# Nanobody design against a Sphingomonas DUF6894 family protein

The starting design was a 113-residue nanobody (VHH) directed at a DUF6894 family protein from an unclassified Sphingomonas. All structures and binding effects described here were computed rather than measured.

Target sequence: MPNYVFRVRTPDNVSHRVQRDELPDLDAAMARAQRFARTLVRNPARRGNREIGGTVDVEIADRAIARLLLSEVAHQIS

Starting nanobody: EVQLVESGGGVVQPGGSLRLSCVASRISIKNHVMAWYRQTPGNQRDWLATIDIQDKTNYADSVKGRFTVSRDNAKNTVYLQMNSLRPEDTALYYCRDILFNYWGQGTLVTVSS

Computed backbone of the complex, before any changes:
Amino acid sequence: MPNYVFRVRTPDNVSHRVQRDELPDLDAAMARAQRFARTLVRNPARRGNREIGGTVDVEIADRAIARLLLSEVAHQIS
Amino acid sequence: EVQLVESGGGVVQPGGSLRLSCVASRISIKNHVMAWYRQTPGNQRDWLATIDIQDKTNYADSVKGRFTVSRDNAKNTVYLQMNSLRPEDTALYYCRDILFNYWGQGTLVTVSS
């Protein structure tokens, strides 16, 4: 199973929390990325107090394959 | 609402070529993993091709070497170039945004003599 890295980045492109999971496929990886992103959107302290900025980057072998914008996730759950 | 609209399907003879387009709205595909699937009546949708945000592509064995996925981020459009078409390629072709799990309505490709 591929090893996926989920990297939280602030709008200033600073890398924060990093999670690593072995997951069976892209569907599982994207579902996990959405769960991480929803947690960040629902908890302002985890992303700062003012704005919903930043991303959750999904990586394989140190390559970003998808970039989940927290602003897009916020629109989905608002 | 996110929408994916496929186009470019039609009737073509065996050995022919078609290019499918998938125009996305309300998302920027530059940040998304995009894919193509196809479906025949009574069957599940079969995965064909995937393209990630760095344009790395992957293909199902059944289409490798004949089909090419690409995208134009400025037009927010994903393409599927289909060459050396065969009758078994006859299907409804779907574009999918894997990141948010949205599907288009599909475009019909018929390969017959």
């Amino acid at each position: 199973m591929p090893n996926y890295v989920f990297r939280v980045r602030t709008p200033d492109n600073v890398s924060h929390r990093v999670q690593r999971d072995e997951l069976p496929d892209l569907d599982a990886a994207m579902a996990r990325a959405q769960r991480f992103a929803r947690t960040l959107v629902r908890n302002p302290a985890r992303r700062g107090n003012r704005e919903i900025g930043g991303t959750v980057d999904v990586e394989i072998a140190d390559r970003a394959i998808a970039r989940l914008l927290l602003s897009e996730v916020a629109h989905q759950i608002s | 609402e996110v929408q994916l609209v496929e186009s470019g399907g039609g009737v073509v003879q065996p050995g022919g070529s078609l290019r499918l387009s998938c125009v996305a709205s309300r998302i920027s595909i530059k940040n998304h993993v995009m894919a193509w699937y196809r479906q025949t009546p009574g069957n599940q949708r079969d995965w064909l091709a995937t393209i990630d945000i760095q344009d790395k592509t992957n293909y199902a064995d059944s289409v490798k070497g004949r089909f090419t996925v690409s995208r134009d981020n400025a037009k927010n459009t994903v393409y599927l170039q289909m060459n050396s078409l065969r009758p078994e390629d006859t299907a409804l072709y779907y574009c999918r945004d894997i990141l948010f799990n949205y599907w288009g309505q599909g475009t019909l490709v018929t390969v017959s003599s």

Residues are numbered sequentially along each chain, not by an antibody scheme. The nanobody's CDR1 and CDR2 lay along a target strand spanning R63 to L69, with backbone hydrogen bonds from binder N31 to target R67 and from binder I53 to target I65. CDR3 rested on the target's helical residues L26, D27, M30, Q34, E72 and Q76 and on strand residue L68. Each round applied swaps in the nanobody to the current lead, the best design up to that point.

## 1. Y102F

Y102, in CDR3, only grazed target Q76. The predicted effect of Y102F on binding was about neutral, and the starting design remained the lead. Phenylalanine brushed Q76 in the same way, suggesting that the tyrosine hydroxyl contributed little.

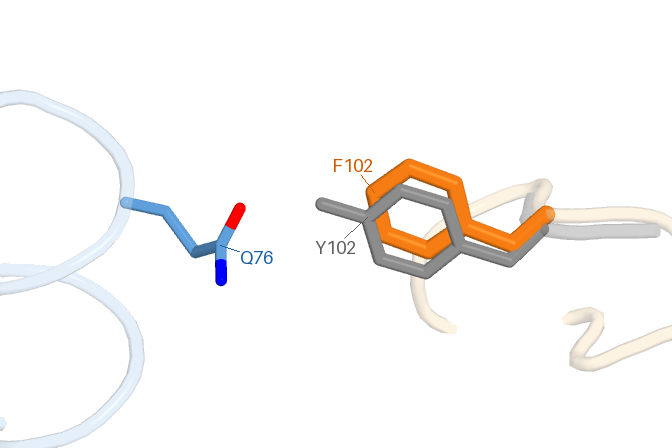
Y102F beside target Q76, with the old side chain in gray, the new one in orange and target residues in blue. These views use one predicted model apiece and draw its polar contacts as dashes; only those that persist from model to model count as bonds in the text.

## 2. D55G

D55, in CDR2, had no steady contact with the target. Given D55G, the variant was expected to surpass the current lead in binding, and it took over. Glycine made no steady contact either, so the contacts did not explain the gain. Its backbone freedom may have eased the turn beside binder I53 and Q54.

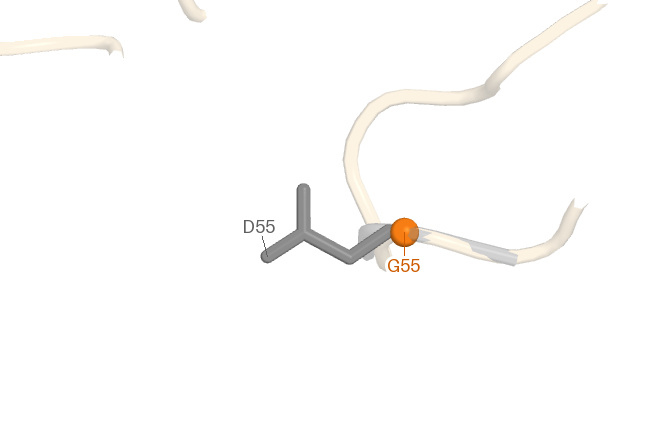
D55G, with no target residue close enough to be drawn.

## 3. I53K

I53, in CDR2, lay against target A64, I65, A66 and R67, with a backbone hydrogen bond to I65. Predicted affinity for the I53K variant went down sharply, and it was dropped. No reliable pose emerged. Lysine probably fitted poorly because it brought a positive charge to a largely nonpolar patch flanked by target arginines.

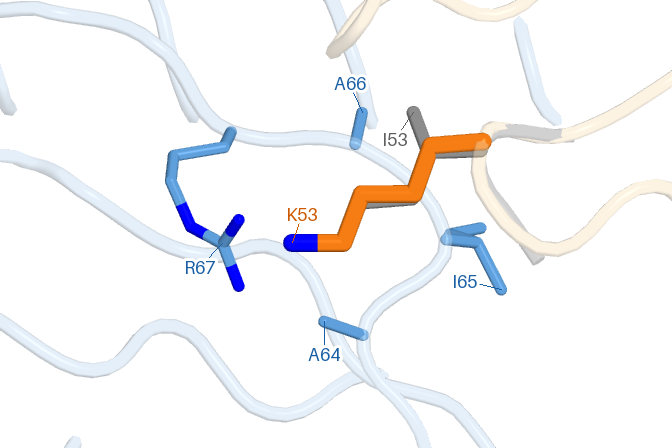
I53K laid onto the earlier design's pose, with target A64, I65, A66 and R67.

## 4. R96K

R96, in CDR3, formed a salt bridge with target D27. Once R96K was made, the modelled interaction was undermined, so arginine stayed. Lysine still formed the bridge, which suggested that charge alone was not enough. Arginine's longer reach and flat guanidinium group may have suited the carboxylate better.

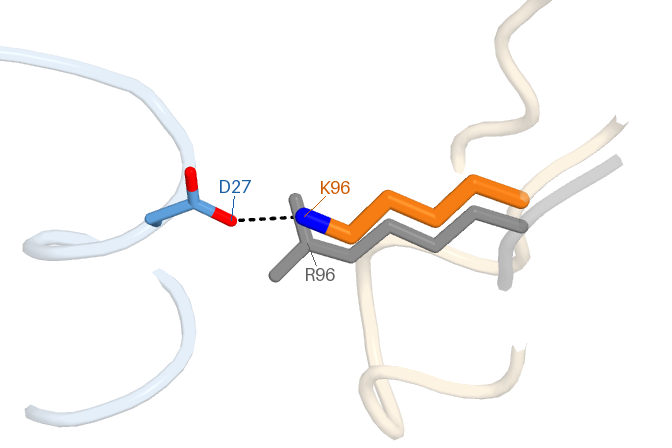
R96K with target D27.

## 5. Y102D

Binder Y102 still had only its glancing contact with target Q76. The computed outcome of Y102D for engagement of the target was a large loss, and the swap was discarded. Aspartate made no steady contact, but losing so light a touch hardly explained the drop. The ring may have supported CDR3, or the negative charge may have been unwelcome.

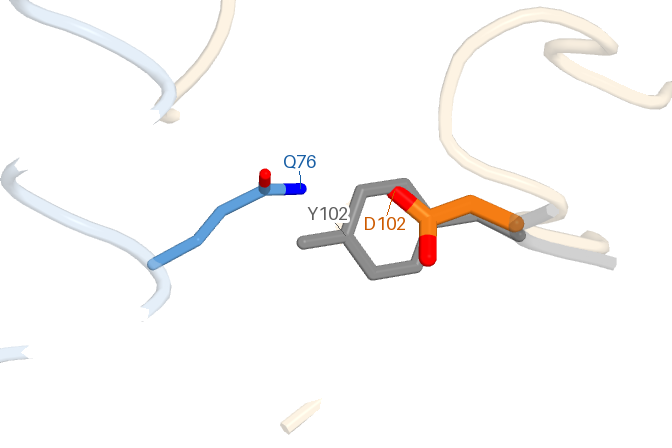
Y102D with target Q76.

## 6. L99F

L99, in CDR3, nestled against target M30 and L68, and its backbone hydrogen-bonded to Q34. Taken on its own, L99F appeared to strongly disfavor predicted binding and was not kept. Phenylalanine touched target M30, A33, Q34 and L68, but the hydrogen bond disappeared, and neighboring binder F100 traded target L68 for V73. The larger ring probably displaced the loop.

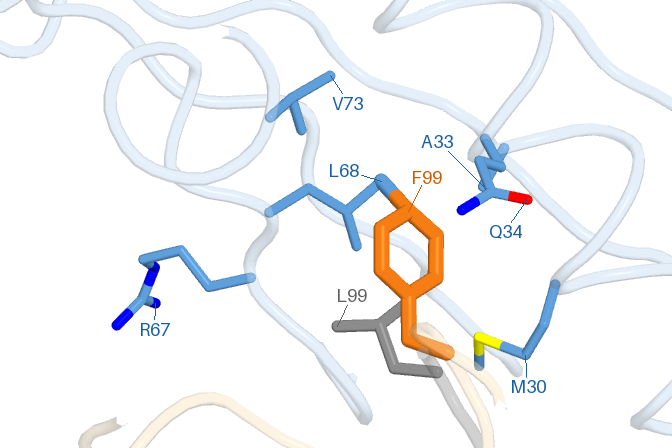
L99F among target M30, A33, Q34, R67, L68 and V73.

## 7. Q54L

The side chain of Q54, in CDR2, hydrogen-bonded to the backbone of target A64. The predicted effect of Q54L on binding was severely detrimental, leaving the lead unchanged. The variant could not be placed with confidence. Leucine cannot make that bond, which may have helped hold CDR2 on the strand.

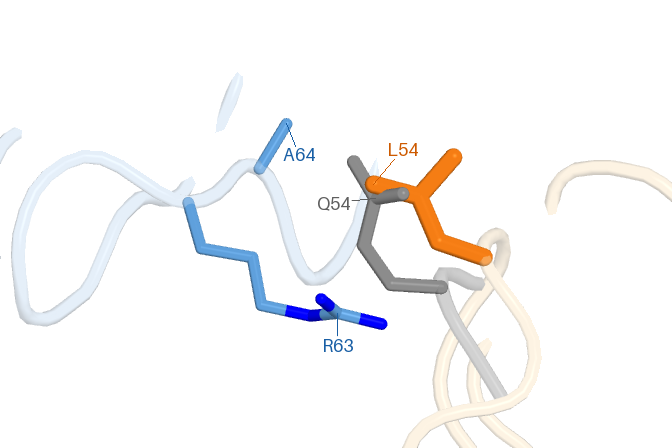
Q54L with target R63 and A64.

## 8. D52Y+L99I

D52, in CDR2, formed a salt bridge with target R63 and leaned on I65, while binder L99 engaged target M30, Q34 and L68. Given D52Y+L99I, the variant was expected to fall far short of the current lead in binding and was set aside. Its pose was uncertain. Tyrosine replaced a charge with bulk and isoleucine moved a branch toward the backbone, so either could have been responsible.

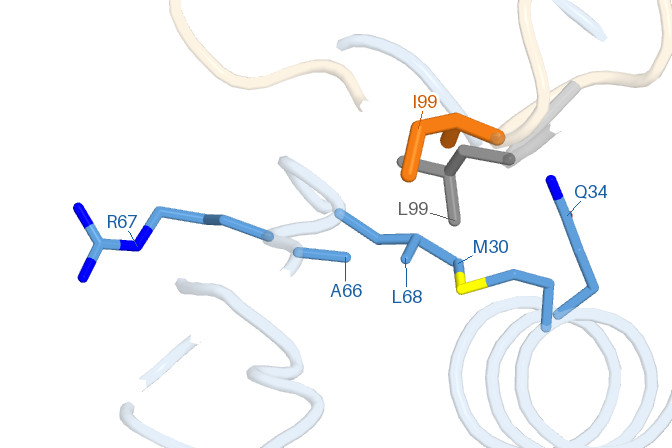
L99I with target M30, Q34, A66, R67 and L68.

## 9. Y102E

This round replaced binder Y102, at the fringe near target Q76, with glutamate. Predicted affinity for the Y102E variant went down, though less than with aspartate, and tyrosine stayed. Glutamate had no steady target contact. The variants together suggested that this position preferred an aromatic ring to an acid, for reasons the contacts did not reveal.

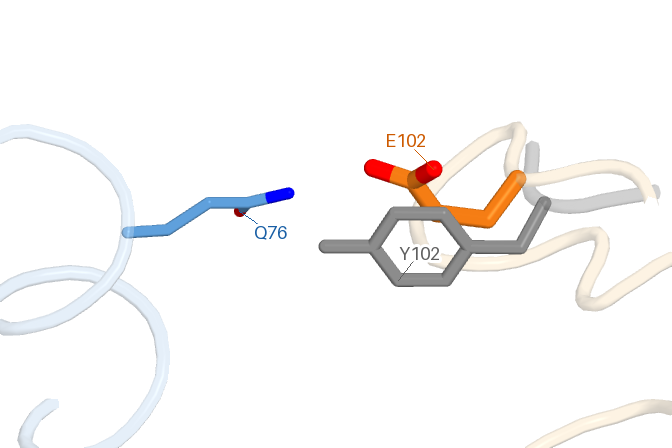
Y102E with target Q76.

## 10. F100L

F100, in CDR3, spread across target Q34, L68, E72 and Q76. Once F100L was made, the modelled interaction was badly weakened, and the swap was rejected. Leucine merely skimmed Q34 and Q76, and binder H32 lost its hydrogen bond to target E72. The broad ring probably both filled this surface and steadied the neighboring contact.

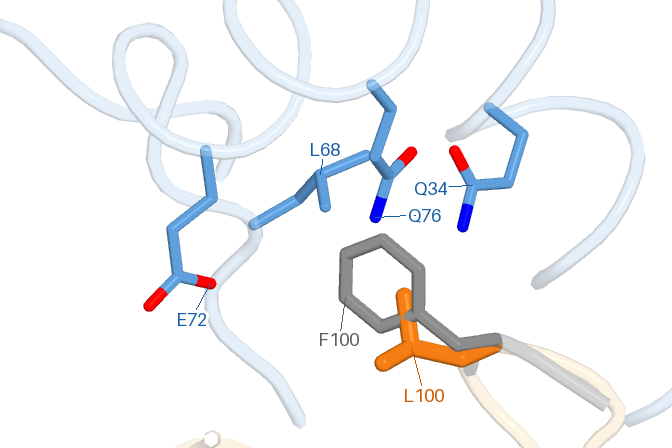
F100L with target Q34, L68, E72 and Q76.

## 11. Q54I+L99Q

Binder Q54 bonded to the backbone of target A64, and binder L99 sat against target M30 and L68 with its backbone bonded to Q34. The computed outcome of Q54I+L99Q for target engagement was a heavy loss, so the lead stood. No dependable pose was found. Isoleucine lacked the hydrogen-bonding group and glutamine brought polarity to a greasy site, but their effects could not be separated.

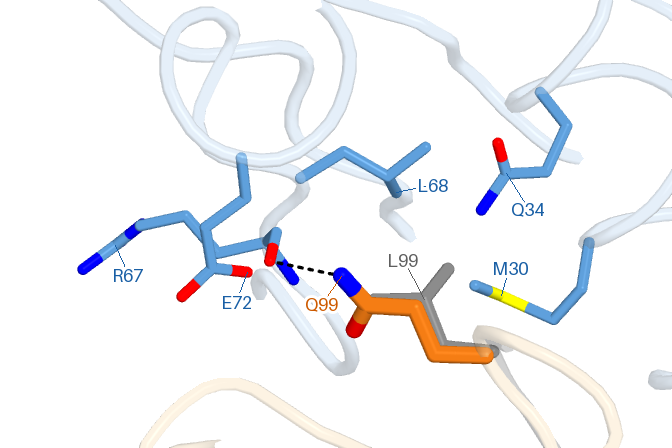
L99Q with target M30, Q34, R67, L68 and E72.

## 12. N31S+D52E

N31, in CDR1, rested on target R67 and paired with its backbone, while binder D52 contacted target R63 and I65. Taken together, N31S+D52E appeared to strongly disfavor predicted binding, and neither was kept. The complex could not be modelled confidently. Serine may have offered too little packing, or glutamate too much length, despite keeping the charge.

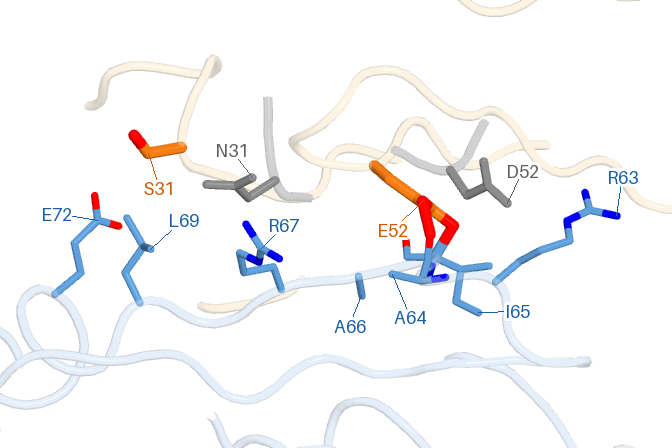
N31S+D52E with target R63 to R67, L69 and E72.

## 13. V33L+K56N

V33, in CDR1, only lightly touched target L26, M30, I65 and A66, and K56, in CDR2, lay against target R63. The predicted effect of V33L+K56N on binding was favorable, and both joined D55G in the new lead. L33 packed against target L26, while N56 just brushed R63. Leucine's extra reach may have filled a gap, and removing lysine may have relieved charge repulsion, but neither swap was tested alone.

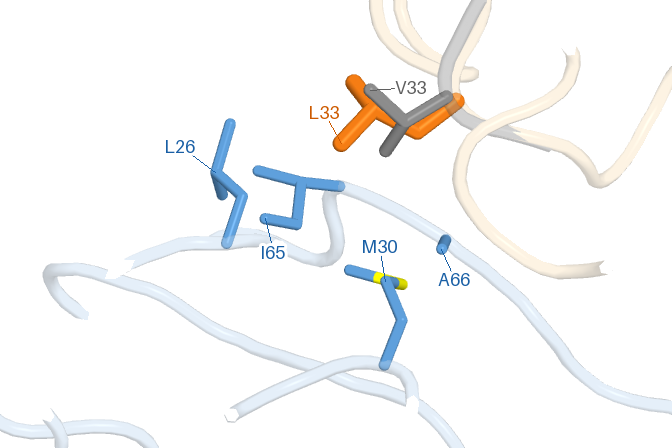
V33L with target L26, M30, I65 and A66.

## 14. I98M

I98, in CDR3, packed against target L26. Given I98M, the variant was expected to bind better than the current lead, and it became the lead. Methionine made only light contact with target L26, D27 and M30, so closer packing did not explain the gain. Its flexible, unbranched chain may have fitted more easily beside binder L33.

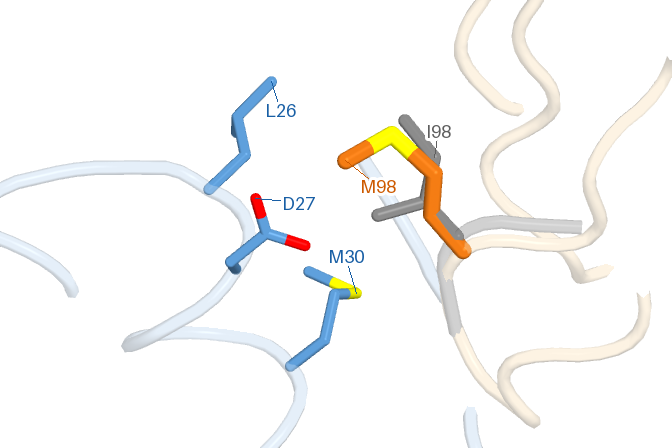
I98M with target L26, D27 and M30.

## 15. H32Y

H32, in CDR1, hydrogen-bonded to target E72. Predicted affinity for the H32Y variant fell steeply, and histidine was retained. Tyrosine lost the bond and only grazed target R67 and E72, although binder F100 picked up packing on target Q34 and V73. The longer side chain was probably unable to put its donor where histidine had.

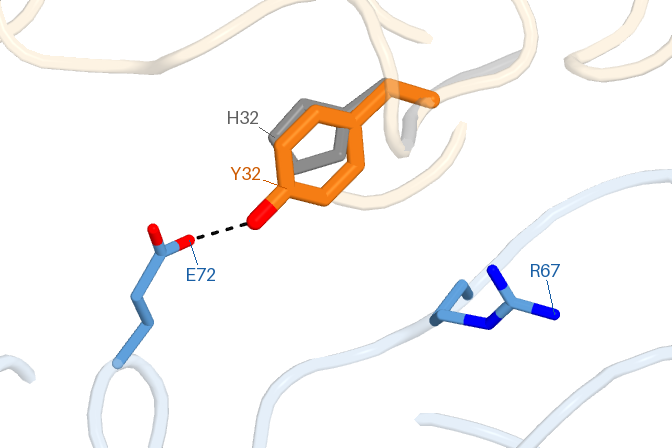
H32Y with target R67 and E72.

## 16. N31Y+M98Y

Binder N31 packed and backbone-paired with target R67, while binder M98 lightly touched target L26, D27 and M30. Once N31Y+M98Y was made, the modelled interaction was greatly undermined, and the pair was discarded. Y31 kept the R67 contacts and added target L69, and Y98 packed against target L26 and M30. These added contacts left the loss unexplained, though either bulky ring may have strained the fit.

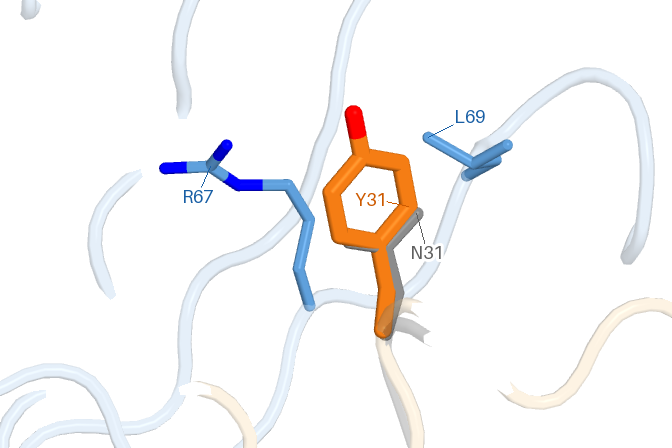
N31Y with target R67 and L69.

## The final design

The best design overall came from round 14 and carried V33L+D55G+K56N+I98M. It was predicted to bind far better than the start, with a confidently modelled interface.

Final nanobody: EVQLVESGGGVVQPGGSLRLSCVASRISIKNHLMAWYRQTPGNQRDWLATIDIQGNTNYADSVKGRFTVSRDNAKNTVYLQMNSLRPEDTALYYCRDMLFNYWGQGTLVTVSS

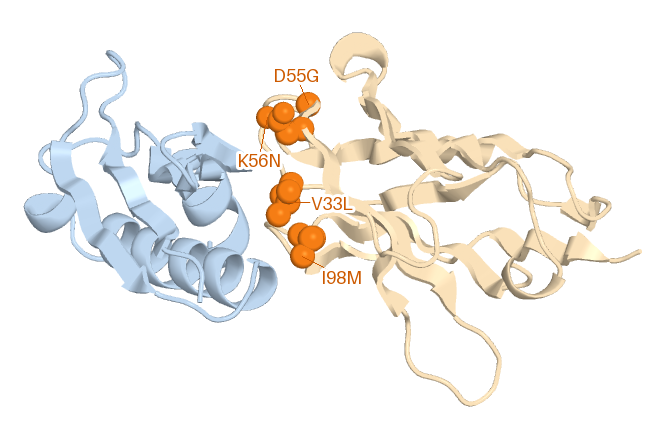
The final complex, with the target in pale blue, the binder in pale orange and side chains that differ from the start as orange spheres.

## What this target wants from a binder

Along the target strand, the predictions favored backbone pairing from binder N31 and I53, a nonpolar side chain at 53, and glutamine at 54 to bond with the backbone of target A64. Binder D52 still packed on target I65 in the final model, though without its salt bridge to R63.

Toward the helices, they favored binder L99 on target M30 and L68, a broad ring at 100 across target L68, E72 and Q76, and the polar pairs of binder H32 with target E72 and binder R96 with target D27.

Predicted gains came around this core, from glycine at binder position 55, flexible methionine at 98, and leucine at 33 together with asparagine at 56. The predictions argued against lysine at 53 or 96, leucine at 54 or 100, larger rings at 32 or 99, and acids at 102. Extra contacts alone were no guide to better predicted binding.